The target is a transcriptional regulator of the HxlR family from Bacteroidota.

Target sequence: MANTYERKIPLLDCGHEYIRKVLYGRWKIILLIYIADGISRPGELARNIPQASRRVLDSQLGQLLKHELISKKVFEGAVQHVEYQLTDLGRSLMLVIRIMGKWGNDHIEQLRKTVK

Starting antibody design, VH and VL, each numbered sequentially along its chain: VH: EVQLQESGPSLVKPSQTLSLTCSVTGDSITKHRWSWIRKFPGNKLEYMGYIDGDGDALYHPSLKSRISITRDTSKNQYYLQLNSVTTEDTATYYCASLPKGVWGAGTTVTVSS VL: DIVLTQSPATLSVTPGDSVSLSCRASQSIWFFVHWYQQKSHESPRLLIKYEGDLMSGIPSRFSGSGSGTDFTLSINSVETEDFGMYFCQQRQNPLRTFGGGTKLEIK

The structures and outcomes described here are computed predictions, and only experiments could confirm them.

### Variant 1: VH D52W + VH D56S + VL Y50H

Two substitutions fall in CDR-H2 and one in CDR-L2. In the starting design, the first incumbent, VH D52 forms a salt bridge with target R41 but also sits near the like-charged E44 and E83. VH D56 makes a second salt bridge to R41 and lies against H81. VL Y50 hydrogen-bonds to D37 and to the backbone of A36, while its own backbone bonds to R98.

The variant is far inferior by the score, and the incumbent stays. The model finds no reliable placement for it, so no new contacts can be read. Removing two negative charges that face R41 is a plausible cause, but the three substitutions cannot be separated.

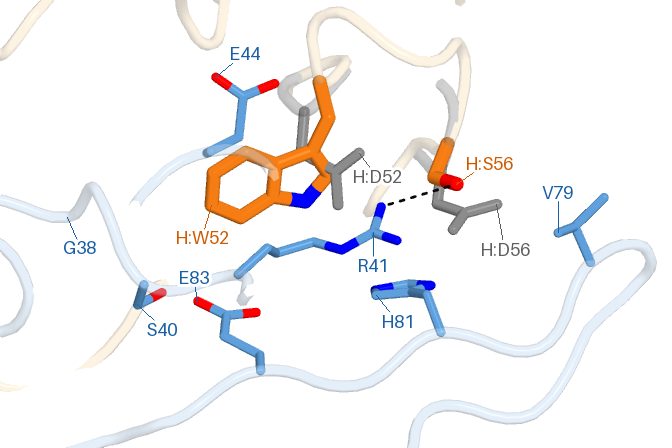
VH D52W and D56S near target R41, E44, H81 and E83, with the old side chains in gray, the new ones in orange and the target's residues in blue. In every panel, a dashed line is a polar contact in that particular model; the description keeps to bonds found in a majority of the models.

### Variant 2: VL R91K

VL R91, in CDR-L3, uses its side chain to hydrogen-bond to the backbone of target D37. The substitution keeps the positive charge on a different side chain.

By the score, this variant and the incumbent are about level, so the substitution is not carried forward. K91 keeps the hydrogen bond to the D37 backbone and also lies against D37. In VH, K31 gains contact with R47 while R33 loses some of its contact with G38. The likely reason for the tie is that lysine, also long and positively charged, can do much the same work here.

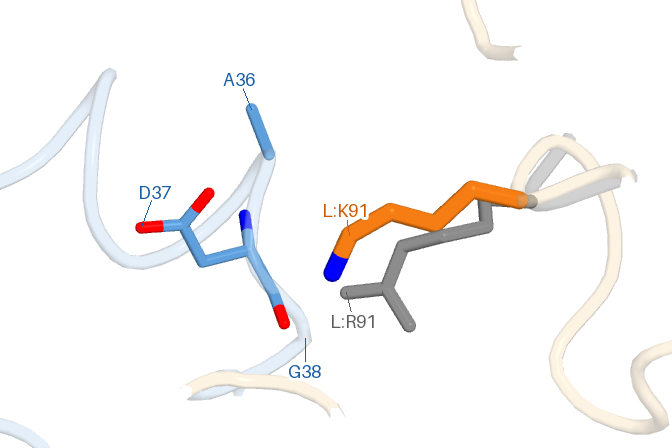
VL R91K beside target A36, D37 and G38.

### Variant 3: VH R33L + VL Y50G

VH R33, in CDR-H1, is among the busiest residues of the interface: it forms a salt bridge with target E83 and hydrogen bonds to S40 and the backbone of G38. VL Y50 has the contacts with A36, D37 and R98 described above.

The variant is expected to reduce affinity greatly, and the incumbent stands. Again the model offers no dependable pose. Leucine has neither charge nor polar groups to replace arginine's contacts, and glycine has no side chain to replace tyrosine's. Either loss could matter, and the pair does not show which does.

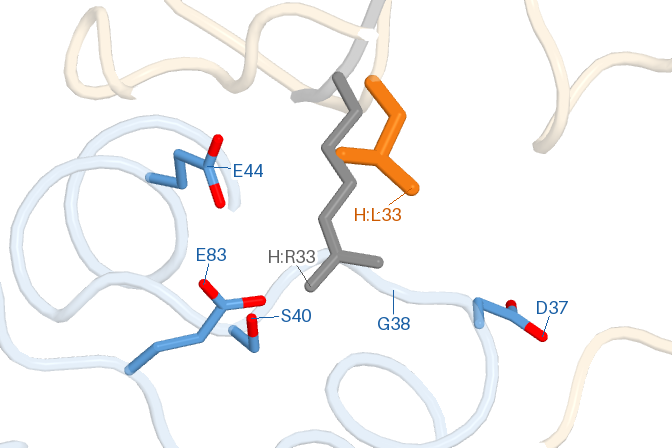
VH R33L near target G38, S40, E44 and E83, with the variant laid onto the earlier design's pose.

### Variant 4: VL P94K

VL P94 sits in CDR-L3 and makes no lasting contact with the target. The substitution exchanges a small, rigid, uncharged residue for a long, positively charged one.

This variant is superior by the score and becomes the incumbent. K94 forms a salt bridge with target E83, the same acid that VH R33 engages. As a single substitution, it can be credited with the predicted gain, and the new pairing of opposite charges is the probable reason.

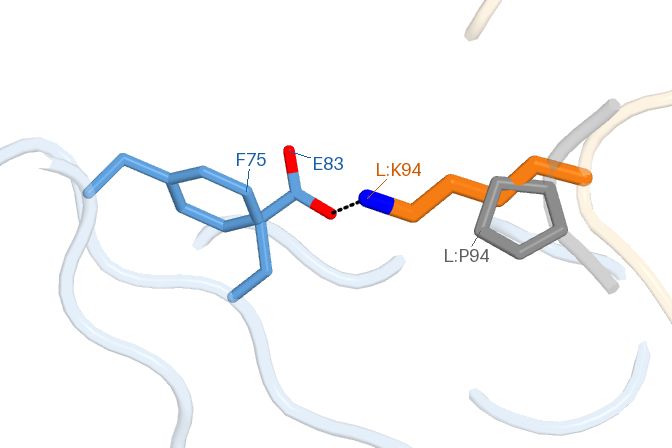
VL P94K beside target F75 and E83.

### Variant 5: VH T30D + VL F31I

In CDR-H1, VH T30 rests against target R47 and hydrogen-bonds to it through its backbone. In CDR-L1, VL F31 lies against M94, L95 and R98.

The score places this variant below the incumbent, which is retained. D30 keeps both of the threonine's contacts and adds a salt bridge to R47. I31 still meets M94 and L95 but loses R98, and nearby VL D53 gives up its salt bridge with R98 for simple contact. VL F32 gains contact with M94. The weaker hold on R98 may outweigh the new charge pair at R47, though the two substitutions were not tested apart.

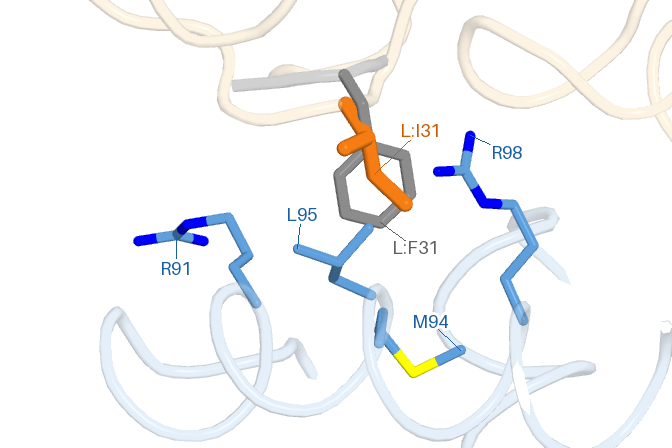
VL F31I near target R91, M94, L95 and R98.

### Variant 6: VH P99K

VH P99, in CDR-H3, only grazes target D37. The substitution brings a long, positively charged side chain close to that acid.

The variant is far inferior by the score, and the incumbent is unchanged. No trustworthy pose emerges. Opposite charges might have been expected to help, so the contacts do not explain the result. The larger side chain may simply not fit.

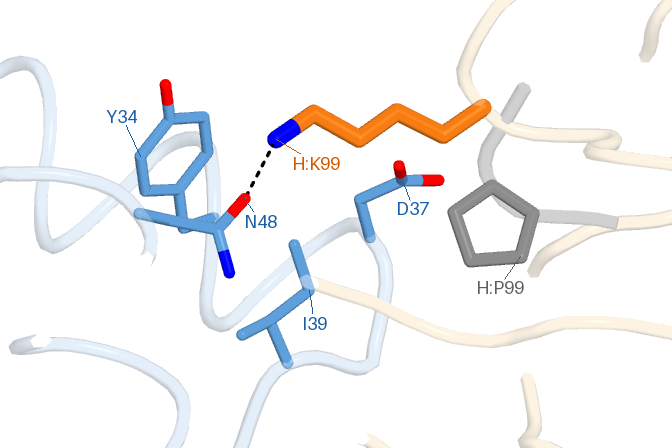
VH P99K near target Y34, D37, I39 and N48.

### Variant 7: VH D56Y

The incumbent's VH D56, in CDR-H2, forms a salt bridge with target R41 and lies against H81. Tyrosine is larger, aromatic and uncharged.

This variant is expected to reduce affinity greatly, so D56 remains. Y56 still touches both R41 and H81, but the salt bridge is gone. Because contact persists while the outcome collapses, the negative charge facing R41 is probably what matters most at this position.

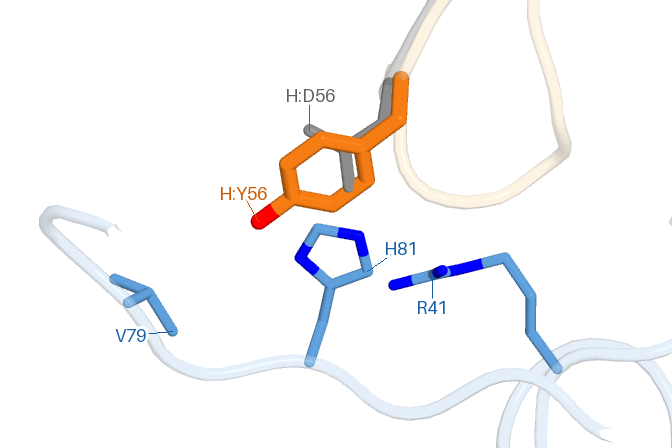
VH D56Y beside target R41, V79 and H81.

### Variant 8: VL Q92R

VL Q92, in CDR-L3, rests against target R91. The substitution sets one arginine facing another.

By the score the variant is inferior, and it is not carried forward. R92 has only slight contact with target R91, while VL D53 gains contact with R98. Repulsion between two positive charges is the likely reason.

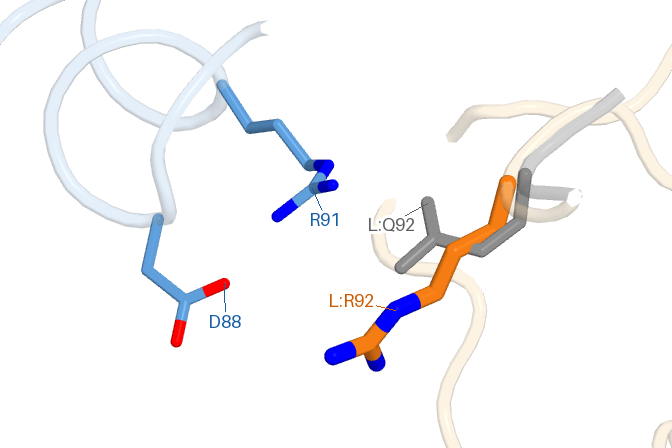
VL Q92R near target D88 and R91.

### Variant 9: VH H32E + VH D54E

VH H32, in CDR-H1, lies against target I39. VH D54, in CDR-H2, lies against R41 and forms salt bridges with both R41 and R47. One substitution introduces an acid; the other lengthens an existing one.

The pair is superior by the score and becomes the incumbent. E32 keeps its contact with I39. E54 still touches R41 but now has a salt bridge only with R47, to which VH T30 adds a hydrogen bond. No single contact explains the predicted gain. Extra negative charge near a positively charged part of the target may help, but the two substitutions share the credit.

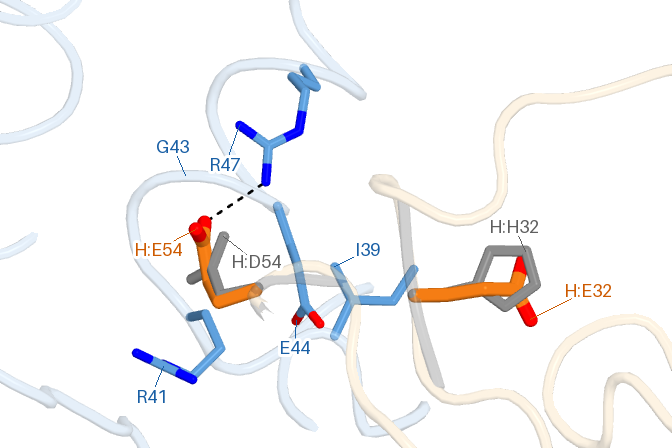
VH H32E and D54E near target I39, R41, G43, E44 and R47.

### Variant 10: VL F32L + VL Y50W + VL D53T

VL F32, in CDR-L1, lies against target R91. In CDR-L2, Y50 hydrogen-bonds to D37 and, through its backbone, to R98, which it also touches; D53 forms a salt bridge with R98.

The variant is expected to reduce affinity, leaving the incumbent in place. L32 keeps only a slight touch on R91, and T53 does likewise at R98. W50 moves its contacts to A36 and M94. The set gives up the hydrogen bond to D37 and a charge pair at R98, a plausible but shared cause.

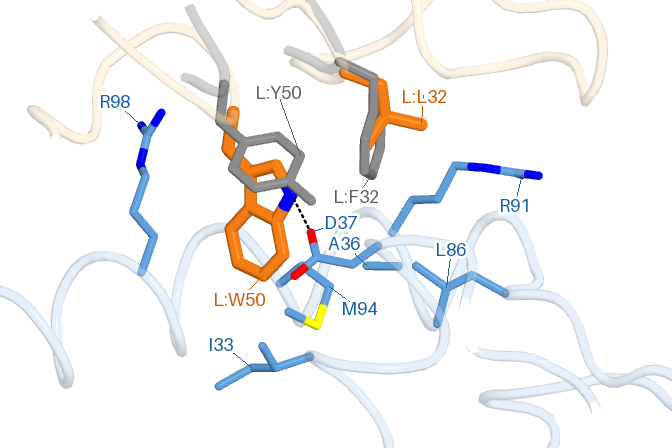
VL F32L and Y50W near target A36, D37, L86, R91, M94 and R98.

### Variant 11: VL W30F + VL F31D + VL Q92N

In CDR-L1, VL W30 covers target D88, R91 and S92, and F31 lies against M94, L95 and R98. Q92, in CDR-L3, touches R91.

This variant scores about level with the incumbent, which is kept. F30 preserves all three tryptophan contacts. D31 forms a salt bridge with R98, and N92 hydrogen-bonds to R91 through both backbone and side chain. F32 also gains contact with A36 and M94. In exchange, the Y50 backbone bond and the E51 and D53 salt bridges, all to R98, disappear. Gains and losses appear to offset each other.

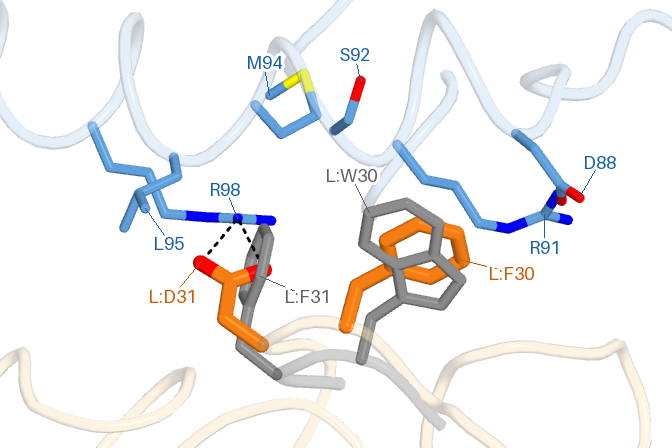
VL W30F and F31D near target D88, R91, S92, M94, L95 and R98.

### Variant 12: VH E54D + VL E51A

The first substitution returns VH position 54 to aspartate; E54 has a salt bridge with target R47 and contact with R41. The second removes VL E51, which forms a salt bridge with R98 from CDR-L2.

The variant is inferior by the score, and the incumbent holds. D54 recovers salt bridges to both R41 and R47, whereas A51 makes no steady contact. The lost charge pair at R98 may therefore be the costlier change, but the result does not isolate it.

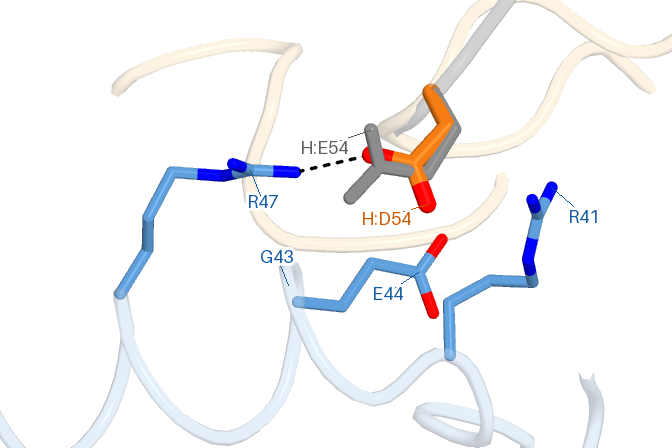
VH E54D near target R41, G43, E44 and R47.

### Variant 13: VH P99G + VL F32Y + VL R91I

VH P99 brushes target D37, VL F32 lies against R91, and VL R91 hydrogen-bonds to the backbone of D37.

The score drops far below the incumbent's, and none of the three is adopted. G99 makes the same faint contact as proline, and Y32 touches L86 as well as R91. I91 makes no steady contact. Isoleucine's nonpolar side chain cannot replace the lost hydrogen bond, which may contribute, but the size of the drop is not fully explained.

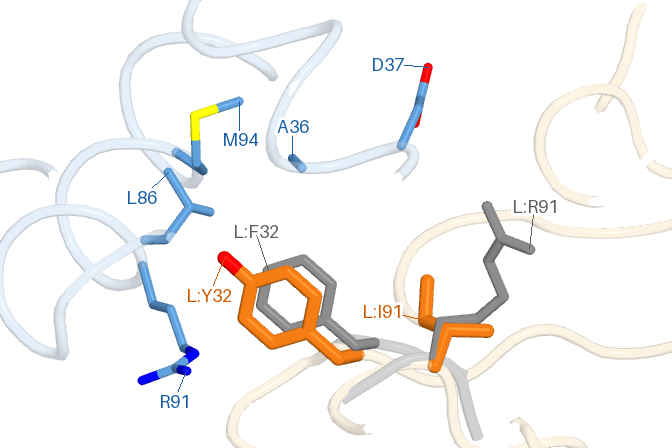
VL F32Y and R91I near target A36, D37, L86, R91 and M94.

### Variant 14: VH L98N + VH P99A + VL Q92N

In CDR-H3, VH L98 has no steady target contact and P99 only skims D37. VL Q92 rests against R91.

This variant is superior by the score, and all three substitutions enter the new incumbent. N98 lightly touches D37 and G38, while A99 settles against I39. N92 keeps only a faint contact with R91. The small, nonpolar alanine suits a nonpolar neighbor such as I39, which may help, but the gain belongs to the trio.

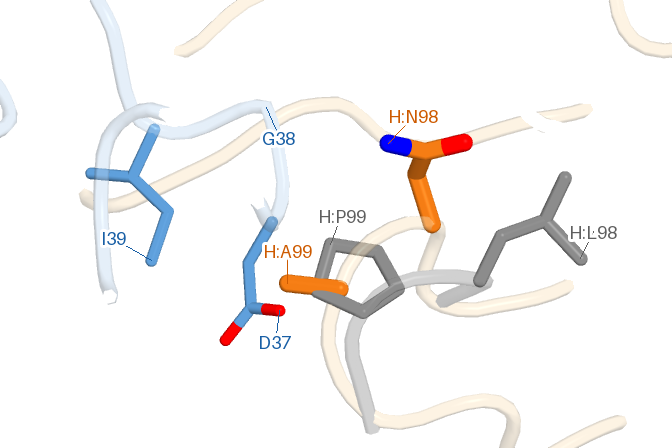
VH L98N and P99A near target D37, G38 and I39.

### Variant 15: VH D52Y + VL G52K

VH D52 has its salt bridge with target R41 and lies near the like-charged E44. VL G52, in CDR-L2, merely grazes R98.

The variant is expected to reduce affinity greatly, and the incumbent stays. Y52 touches R41 and E83 and hydrogen-bonds to E83, but the charge pair with R41 is lost. VH E54 forms a salt bridge with R41 yet comes close to E44, and the backbone of VH G53 loses its bonds to E44 and R47. VL K52 still only grazes R98. Losing the negative charge at VH position 52 is a likely contributor, though the lysine may add to the harm.

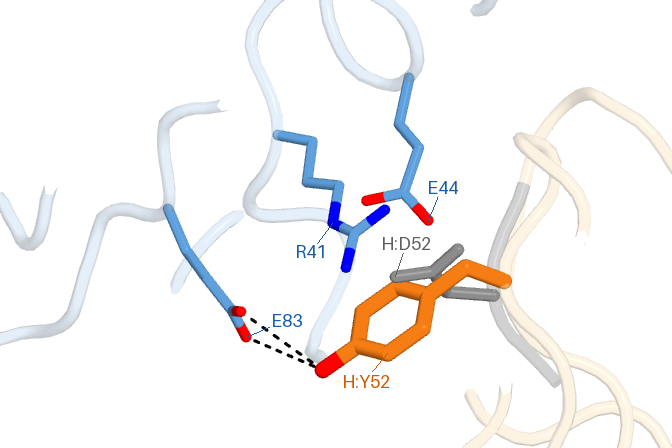
VH D52Y near target R41, E44 and E83.

### Variant 16: VL F31D

VL F31 rests against target M94, L95 and R98. Here the aspartate is tested without other substitutions.

It scores about the same as the incumbent and is not carried forward. D31 keeps contact with L95 and forms a salt bridge with R98, and F32 gains contact with A36. The Y50 backbone bond and the E51 and D53 salt bridges to R98 are lost. One charge pair seems to be traded for others at the same arginine.

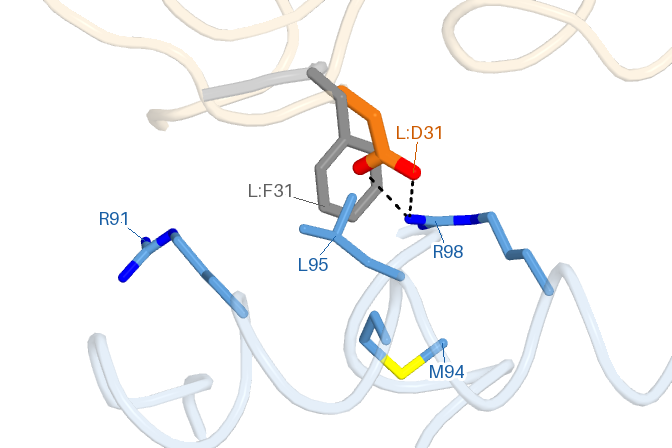
VL F31D near target R91, M94, L95 and R98.

### Variant 17: VH R33V + VL F31V + VL R91K

VH R33 holds target E83, S40 and the G38 backbone. VL F31 covers M94, L95 and R98, and VL R91 bonds to the D37 backbone.

The variant is inferior by the score, so the incumbent remains. V33 has only slight contact with G38 and E44, V31 only grazes R98, and K91 makes no steady contact. VL Y50 and D53 gain contact with A36 and R98 respectively. Valine cannot supply arginine's charge or polar contacts, a probable part of the loss, but the three effects are mixed.

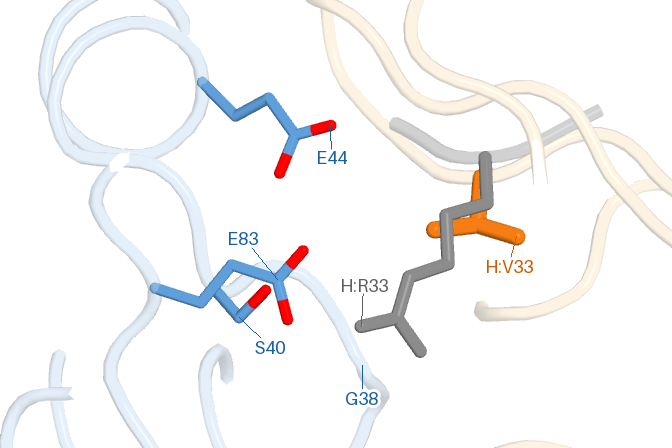
VH R33V near target G38, S40, E44 and E83.

### The final design

The overall best is the incumbent set by variant 14. It carries VL P94K, VH H32E + D54E, and VH L98N + P99A + VL Q92N, and is far superior to the starting design by the score.

Final design, VH and VL: VH: EVQLQESGPSLVKPSQTLSLTCSVTGDSITKERWSWIRKFPGNKLEYMGYIDGEGDALYHPSLKSRISITRDTSKNQYYLQLNSVTTEDTATYYCASNAKGVWGAGTTVTVSS VL: DIVLTQSPATLSVTPGDSVSLSCRASQSIWFFVHWYQQKSHESPRLLIKYEGDLMSGIPSRFSGSGSGTDFTLSINSVETEDFGMYFCQQRNNKLRTFGGGTKLEIK

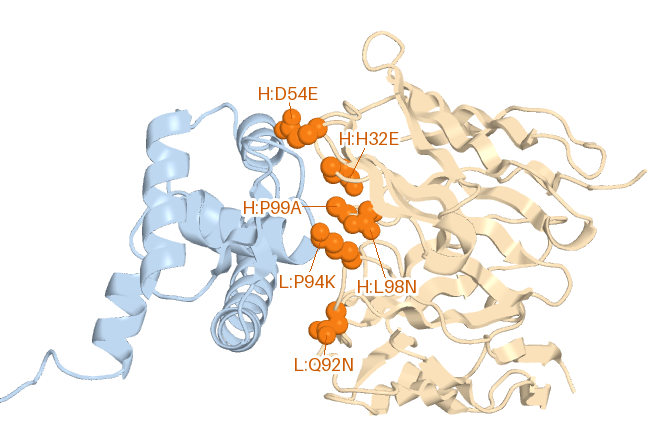
The whole final complex, with the target in pale blue, the binder in pale orange and the side chains that differ from the start shown as orange spheres.

### What this target wants from a binder

The predictions favor matching charge to charge. Target R41 and R47 call for acids from CDR-H2. D56 has the clearest support, since tyrosine alone there is strongly unfavorable despite keeping contact. D52 also appears important, although both of its replacements came with other substitutions. Position 54 seems to accept either aspartate or glutamate.

Target E83 calls for positive charge: VL K94 is favored on its own evidence, and VH R33 is best kept, since both nonpolar replacements appeared in losing combinations. VL position 91 favors a side chain that can bond to the D37 backbone; lysine is tolerated alone, while isoleucine appeared only in a poor combination.

Target R98 is held by the backbone of VL Y50 and the acids E51 and D53. Nearby, VL position 31 accepts phenylalanine or aspartate about equally, while small nonpolar residues there came only in losing sets. Aromatic residues suit VL positions 30 and 32, where they cover the helix around R91, though the evidence is indirect.

What to avoid is clearest in two places: arginine at VL position 92, facing target R91, and lysine at VH position 99, where alanine is part of the best design.